User: How can a small protein grip a mostly helical surface where oily side chains lie among charged and polar groups? The target is a bacterial NIPSNAP domain-containing protein, and the starting design is a 93-residue minibinder.

Target: MILVRNIFQLEFGKAREAKELWKEGKMLIVSSNKQPYRVLFDLTGDSYTMVLEMTFDSLAHFETSAQENMASLEWKSWYQKFIPLCKSGRREIFTIQEESK

Starting design: SKGGKFSEAEKKEIMKKMHGFYKKADEILAVKDEKEKRKQFKALAKKVMKFYKKNTGKEFIYNDKKVEDMNAKELLSAILETLQYLFEFVMFN

Predicted starting complex, target first:
Amino acid sequence: MILVRNIFQLEFGKAREAKELWKEGKMLIVSSNKQPYRVLFDLTGDSYTMVLEMTFDSLAHFETSAQENMASLEWKSWYQKFIPLCKSGRREIFTIQEESK
Amino acid sequence: SKGGKFSEAEKKEIMKKMHGFYKKADEILAVKDEKEKRKQFKALAKKVMKFYKKNTGKEFIYNDKKVEDMNAKELLSAILETLQYLFEFVMFN
Repeated sequence: MILVRNIFQLEFGKAREAKELWKEGKMLIVSSNKQPYRVLFDLTGDSYTMVLEMTFDSLAHFETSAQENMASLEWKSWYQKFIPLCKSGRREIFTIQEESK
Repeated sequence: SKGGKFSEAEKKEIMKKMHGFYKKADEILAVKDEKEKRKQFKALAKKVMKFYKKNTGKEFIYNDKKVEDMNAKELLSAILETLQYLFEFVMFN
């Protein structure tokens, strides 16, 4: 099991728009993954930070999920709206050693 | 390279190859010997970066560092970042 954490630095003033866009597109992004996800925004630290965490069985499962999303015109349309909201992005990947219920 | 459009057949072939690279990375993660793991990640990183260049016409550079100088964690990070950039390139071209 792995946790994939996508960390987006949003353009100044774009946090509200990113939250709204996420609501529109979340089912396109997480529908192929039956594991829990989280969307986080900064409380402290760098302003305009959006974090998406998703769990996968493996790196290959993560990649298959990404390919399934890419096969969708709806996902591509959503992603093209999302990219301009982002200044930068980075990814952190963890092995899940233990998880509570 | 032109960095131009990919046909649907080309996109499918690229994605199939990328899936293979991710599966290989999963296999290498299971290697217990750290020296062997690093060796196998180094070989994979070279293949992934060569595939990136073939399809984009560009060299992928990770943290201004040569593959030969990276530890196993850096090699895996370089592999995954190269594949992410290739994914985005294929999706929007």

Reply: It has to cover the oily groups while giving partners to the polar ones it shields from water. At the start, binder helix 1 lies along the target from Ser58 to Met70, while helix 3 reaches target residues including Leu59, Met70, Trp75, Tyr79 and Arg91. All structures and binding effects here are computed, not measured, and may be mistaken.

User: What do the binder mutations p.Leu76Phe, p.Phe87Ser and p.Val90Ile do?

Reply: This design underperforms the start in silico. Originally, binder Phe87 rests on target Met70, binder Leu76 grazes target Leu59, and binder Val90 has no lasting contact. The variant cannot be placed reliably, so its contacts offer no explanation.

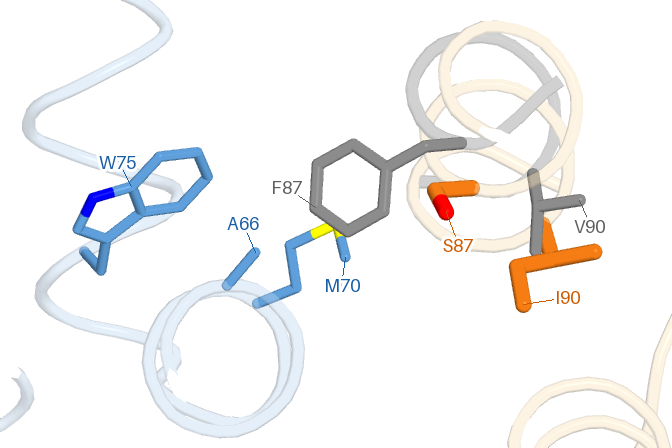
Mutations p.Phe87Ser and p.Val90Ile are shown with old side chains in gray, new ones in orange, and target Ala66, Met70 and Trp75 in blue. Here and below, any dashes link polar atoms that lie close in one sampled model; the text follows the consensus of the predictions, so the two can differ.

User: What about p.Met15Tyr, p.Tyr22Ala and p.Leu29Tyr?

Reply: Together they are predicted to weaken binding relative to the start. Binder Tyr22 lies against target Leu59, Phe62 and Glu63, and alanine no longer reaches Phe62. Binder residue 15 loses target Met70, while residue 29 moves from target Leu59 to Thr95. Reduced hydrophobic coverage is a plausible cause.

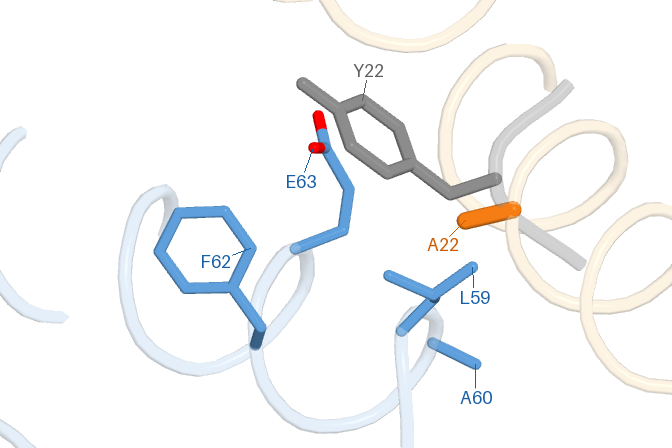
Mutation p.Tyr22Ala is shown with target Leu59, Ala60, Phe62 and Glu63.

User: And p.Met18Ile, p.Lys50Ala and p.Phe87Gln?

Reply: The calculation favors this over the start, making it the best design so far, and all three mutations carry forward. Binder Gln87 meets target Met70 as phenylalanine does. Binder residue 18 now brushes target Gln67 as well as Glu63, and binder residue 50 stays outside the interface. These similar contacts leave the gain unexplained.

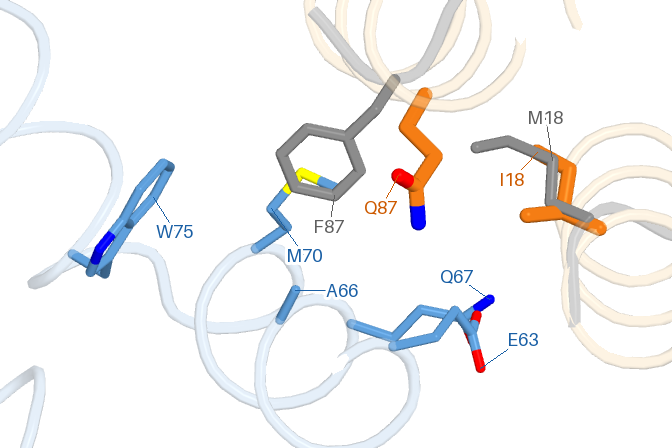
Mutations p.Phe87Gln and p.Met18Ile appear with target Glu63, Gln67 and Met70.

User: What happens on adding p.Glu88Ile and p.Met91Ala?

Reply: The design is predicted to bind more tightly, and both are kept. Binder Glu88 only skims target Tyr79, whereas isoleucine nestles against it and Met70. Binder Ala91 trades methionine's broad packing for a backbone hydrogen bond to target Lys76, and binder Phe92 gains target Trp75. A smaller neighbor may let the hydrophobic side chains settle in, though neither mutation is tested alone.

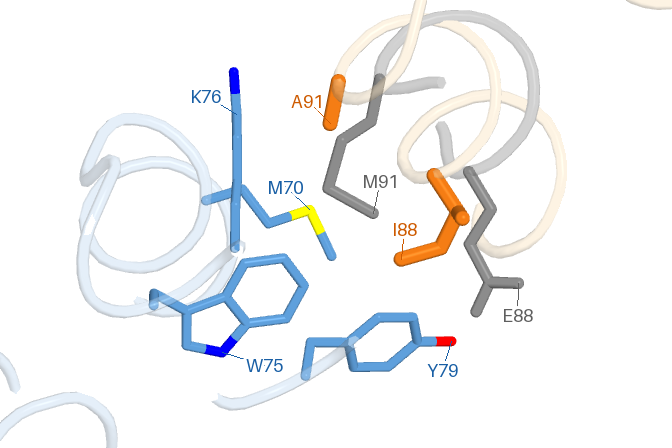
Mutations p.Met91Ala and p.Glu88Ile appear with target Met70, Trp75, Lys76 and Tyr79.

User: How do p.Leu29Phe, p.Gln84Leu and p.Ile88Phe fare?

Reply: They underperform the best design so far in silico. Binder Phe88 adds contact with target Trp75, but binder Leu84 cannot make glutamine's hydrogen bond to target Arg91. Binder Phe29 also leaves target Leu59 for Thr95, as tyrosine does, suggesting that a ring fits poorly in leucine's place.

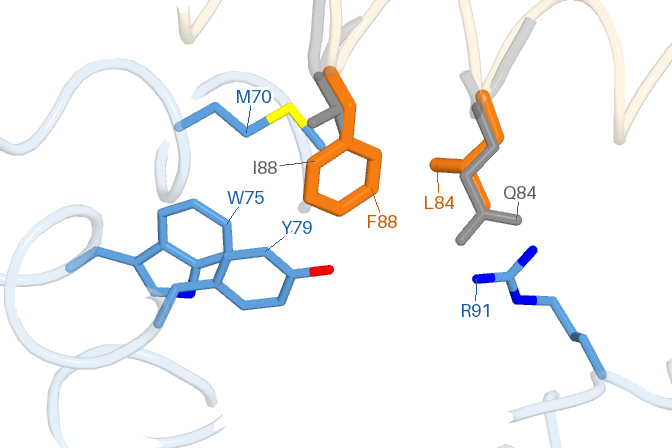
Mutations p.Ile88Phe and p.Gln84Leu are drawn with target Met70, Trp75, Tyr79 and Arg91.

User: What of p.Lys23Arg with p.Ala25Val?

Reply: The pair is strongly disfavored by the calculation. Binder residue 23 loses its faint contact with target Ala60, and residue 25 still grazes target Leu59. Despite gains elsewhere, binder Asp26 and Leu29 lose their packing on target Ser58 and Leu59, respectively. Added bulk may shift this end of helix 1.

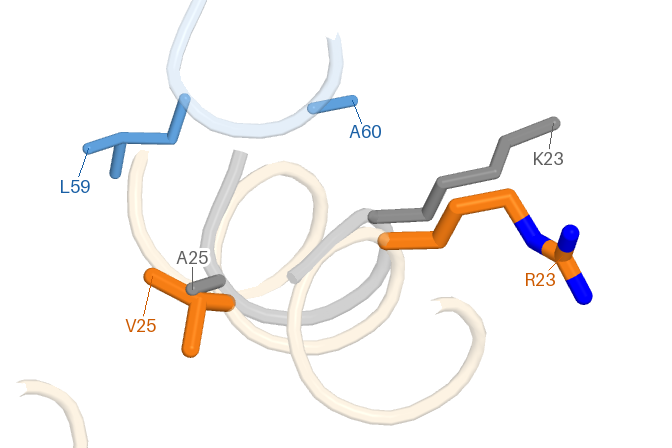
Mutations p.Ala25Val and p.Lys23Arg appear with target Leu59 and Ala60.

User: And p.Ile14Val, p.Gln84Gly and p.Ile88Glu?

Reply: Predicted binding is about unchanged, so none is kept. Binder Gly84 gives up target Arg91, while binder Glu88 loses target Met70 but hydrogen-bonds to Tyr79. Binder Ala91 picks up that methionine, so gains and losses may cancel. Binder residue 14 makes no steady contact either way.

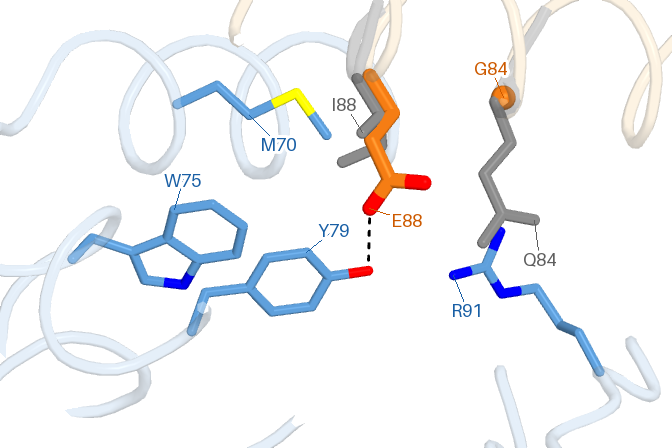
Mutations p.Ile88Glu and p.Gln84Gly are shown with target Met70, Tyr79 and Arg91.

User: What do p.Asp26Phe and p.Gln87Thr do?

Reply: They are predicted to weaken binding greatly. Beforehand, binder Gln87 touches target Met70, and binder Asp26 hydrogen-bonds to the backbone of target Leu59 and Ala60. A carboxylate suits the exposed NH groups at a helix's start, and phenylalanine cannot replace those bonds. That may explain the loss, but the variant has no dependable pose.

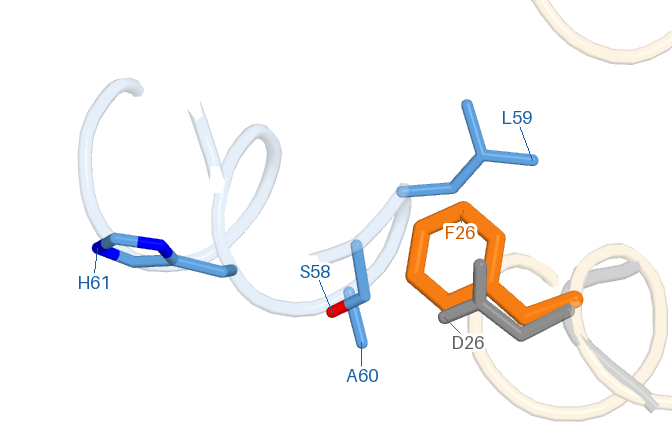
Mutation p.Asp26Phe is overlaid on the earlier design's pose, with target Ser58, Leu59, Ala60 and His61.

User: How about p.Lys23Arg, p.Ala25Ile and p.Leu80Phe?

Reply: This design underperforms by a wide margin in silico. In the best design so far, binder Leu80 rests on target Leu59, which binder Ala25 grazes, and binder Lys23 skims target Ala60. Larger residues might crowd this spot, although the new arrangement is too uncertain to tell.

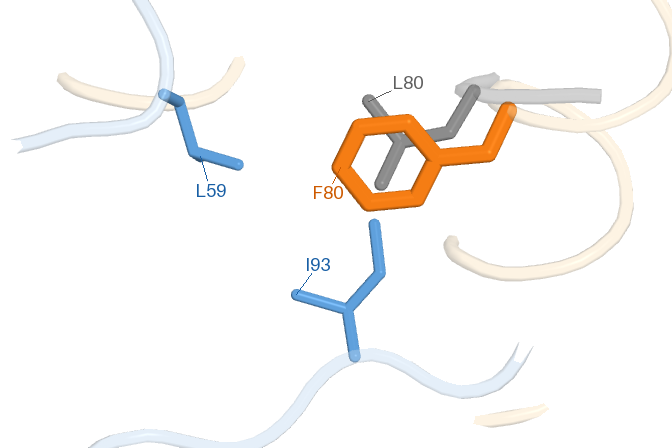
Mutation p.Leu80Phe is drawn with target Leu59 and Ile93.

User: What follows from p.Met15Thr, p.His19Asn and p.Tyr22Met?

Reply: The design is predicted to bind more weakly. Binder residue 19 switches its hydrogen bond from target Glu63 to Gln67, and binder Met22 misses target Phe62. New hydrogen bonds from binder Thr15 to target Gln67 and binder Gln87 to target Glu63 apparently do not compensate.

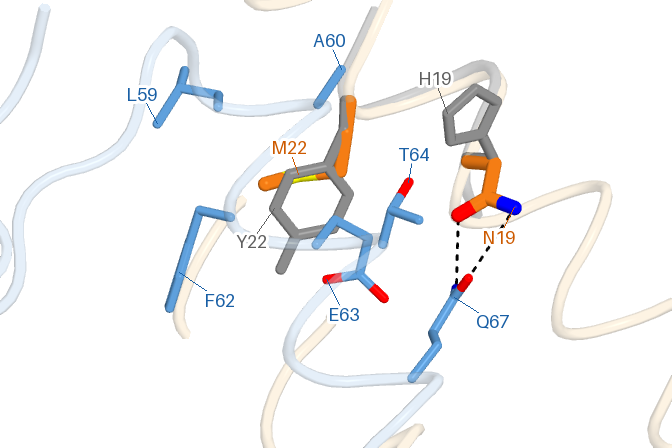
Mutations p.Tyr22Met and p.His19Asn appear with target Leu59, Phe62, Glu63 and Gln67.

User: And p.Met15Leu with p.Lys42Leu?

Reply: The calculation shows no clear preference, so the best design so far stands. Binder Leu15 lies against target Gln67 just as methionine does, and binder residue 42 has no steady target contact in either form.

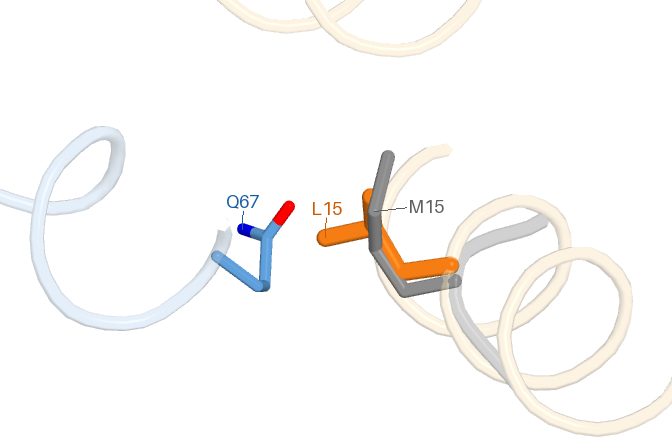
Mutation p.Met15Leu is shown with target Gln67.

User: What about p.Met15Leu, p.Lys17Glu and p.Gln84Gly?

Reply: This outperforms the best design so far in silico, and all three carry forward. Binder Leu15 keeps target Gln67, binder residue 17 remains out of contact, and binder Gly84 loses the hydrogen bond to target Arg91. The contacts do not explain the gain. Only p.Lys17Glu is untried before, but the combination is also new, so it cannot take the credit.

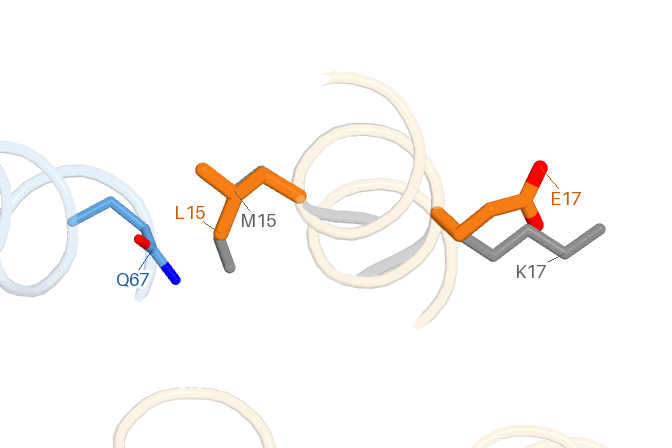
Mutations p.Met15Leu and p.Lys17Glu are shown with target Gln67.

User: How do p.Leu15Phe, p.Gly84Arg and p.Ile88Glu compare?

Reply: The calculation strongly disfavors them. Binder Phe15 retains target Gln67, and binder Glu88 again exchanges target Met70 for a hydrogen bond to Tyr79. Where glycine makes no contact, binder Arg84 presses against target Arg91, so repulsion between positive charges probably contributes.

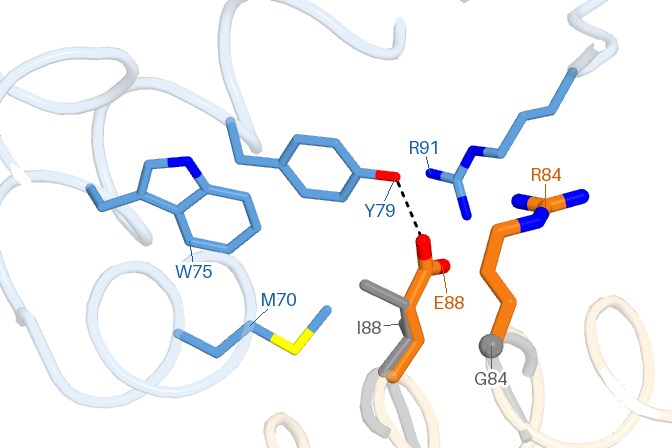
Mutations p.Ile88Glu and p.Gly84Arg appear with target Met70, Tyr79 and Arg91.

User: What if p.Ile88Glu comes with p.Gln87Met?

Reply: The design performs about equally in silico and is not kept. Binder Met87 extends its packing beyond target Met70 to Ala66 and Gln67, while binder Glu88 hydrogen-bonds to target Tyr79. These gains may offset its loss of target Met70 and binder Tyr22's loss of target Phe62.

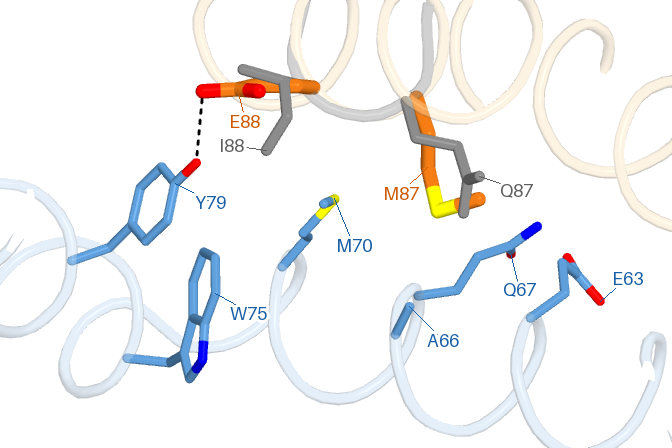
Mutations p.Gln87Met and p.Ile88Glu are drawn with target Ala66, Gln67, Met70 and Tyr79.

User: And p.Tyr22Ile with p.Leu76Val?

Reply: This design is predicted to bind far more weakly. Like alanine and methionine there, binder Ile22 misses target Phe62. Binder Val76 loses a glancing contact with target Leu59, and binder Asp26 loses its hydrogen bond to that residue's backbone. Tyrosine's ring may help seat the whole region, though it is never replaced alone.

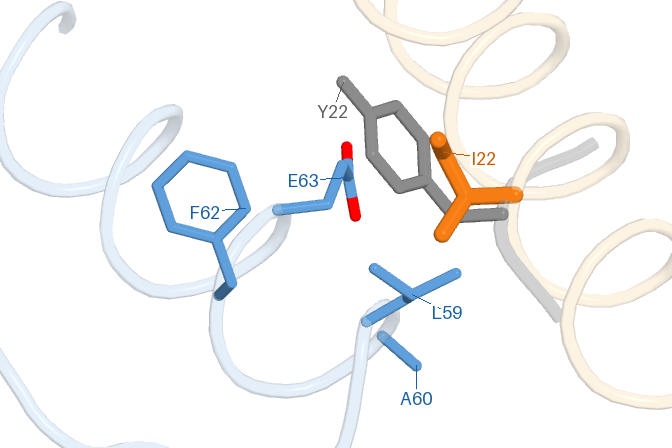
Mutation p.Tyr22Ile appears with target Leu59, Ala60, Phe62 and Glu63.

User: What do p.Lys23Ile, p.Ile88Val and p.Phe92Ser do?

Reply: They are predicted to weaken binding sharply. Binder Phe92 covers target Trp75, Lys76, Tyr79 and Gln80, and binder Ile88 covers target Met70 and Tyr79, but their smaller replacements hold none of these. Binder Ala91 also loses its hydrogen bond. Since binder residue 23 still skims target Ala60, the loosened helix 3 is the likelier cause.

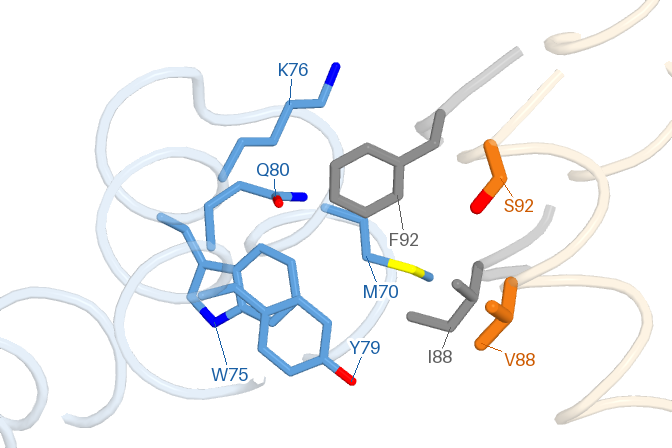
Mutations p.Phe92Ser and p.Ile88Val appear with target Met70, Trp75, Lys76, Tyr79 and Gln80.

User: How about p.Asp26Glu and p.Leu80Gln?

Reply: In silico, the pair underperforms heavily. Binder Glu26 keeps aspartate's hydrogen bonds and adds one to target Ser58. However, binder Gln80 leaves target Leu59 for Ile93, and binder Leu29 and Tyr22 lose target Leu59 and Phe62, respectively. Hydrogen bonds seem insufficient without the surrounding hydrophobic packing, which either mutation could disturb.

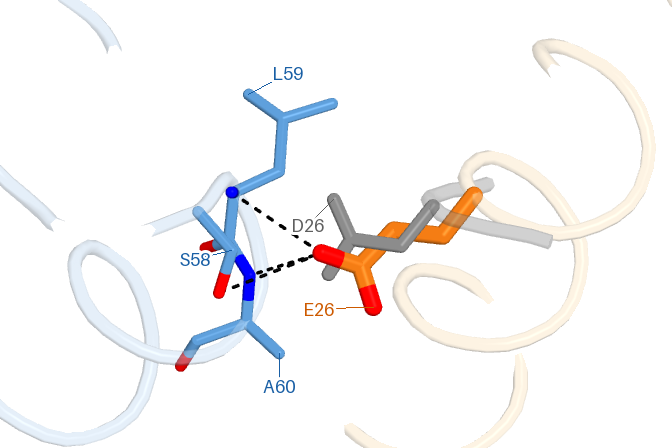
Mutation p.Asp26Glu is shown with target Ser58, Leu59 and Ala60.

User: What happens with p.Thr82Ser, p.Gly84Arg and p.Ile88Glu?

Reply: They are disfavored by the calculation. Binder residue 82 stays out of contact, and binder Glu88 replaces isoleucine's packing with a hydrogen bond to target Tyr79. Binder Arg84 again approaches target Arg91. Because p.Ile88Glu is tolerated in the designs lacking this arginine, charge repulsion is the stronger suspect.

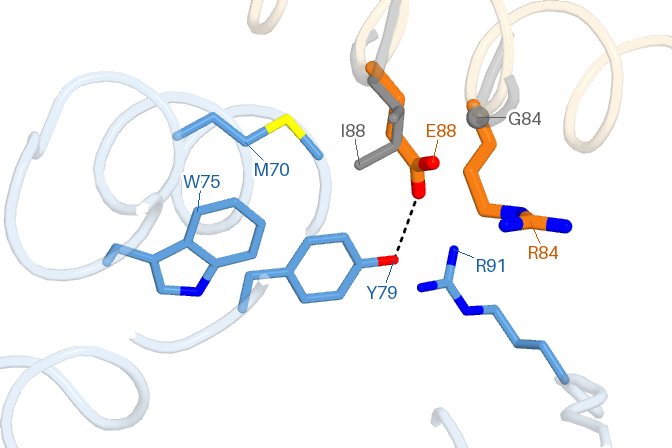
Mutations p.Ile88Glu and p.Gly84Arg are drawn with target Met70, Tyr79 and Arg91.

User: And p.Asp26Leu, p.Leu29Phe and p.Phe92Gln?

Reply: The design is predicted to bind much more weakly. It removes the carboxylate that meets the target backbone, a leucine against target Leu59, and the ring against target Trp75 and Tyr79. No trustworthy pose emerges, and any of these losses could matter.

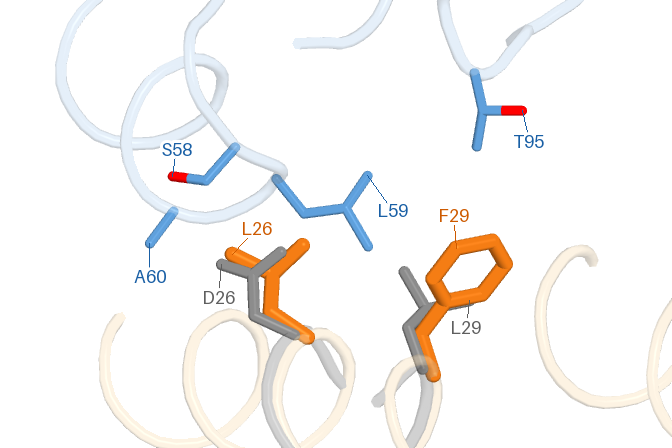
Mutations p.Asp26Leu and p.Leu29Phe are overlaid on the earlier design's pose, with target Ser58, Leu59, Ala60 and Thr95.

User: Which design is best overall?

Reply: It is the one combining p.Met15Leu, p.Lys17Glu, p.Met18Ile, p.Lys50Ala, p.Gln84Gly, p.Phe87Gln, p.Glu88Ile and p.Met91Ala. It far outperforms the start in silico, and its interface is modelled with confidence.

Final design: SKGGKFSEAEKKEILKEIHGFYKKADEILAVKDEKEKRKQFKALAKKVMAFYKKNTGKEFIYNDKKVEDMNAKELLSAILETLGYLQIFVAFN

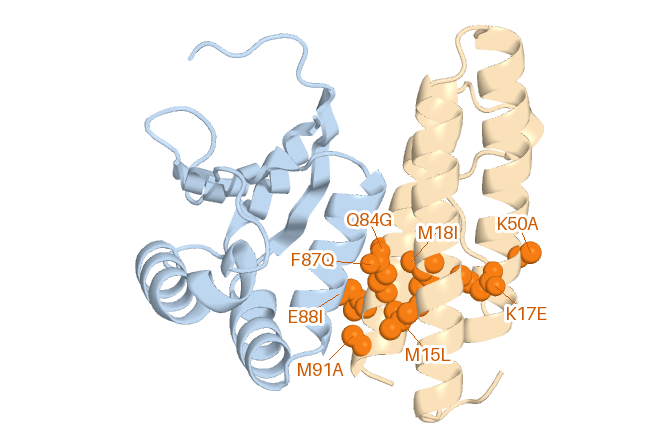
The final complex is shown with the target in pale blue, the binder in pale orange, and side chains that differ from the start as orange spheres.

User: So what does this target want from a binder?

Reply: The predictions favor two anchoring regions, although the grouped mutations make each residue's role an inference. In the first, binder Asp26 accepts hydrogen bonds from the backbone of target Leu59 and Ala60, while the binder's aromatic Tyr22 and aliphatic Leu29 and Leu80 surround that leucine. Nearby, binder His19 hydrogen-bonds to target Glu63.

In the second, the binder's aromatic Phe92, hydrophobic Ile88 and small Ala91 meet the target patch formed by Met70, Trp75, Lys76 and Tyr79. There is some latitude, since designs with glutamate at binder position 88, methionine at 87, or either leucine or methionine at 15 can hold level.

The calculations disfavor designs that make binder position 26 hydrophobic, remove the rings at 22 or 92, put a ring at 29, replace Leu80, enlarge 23 and 25 together, or place arginine at 84 beside the target's positive Arg91.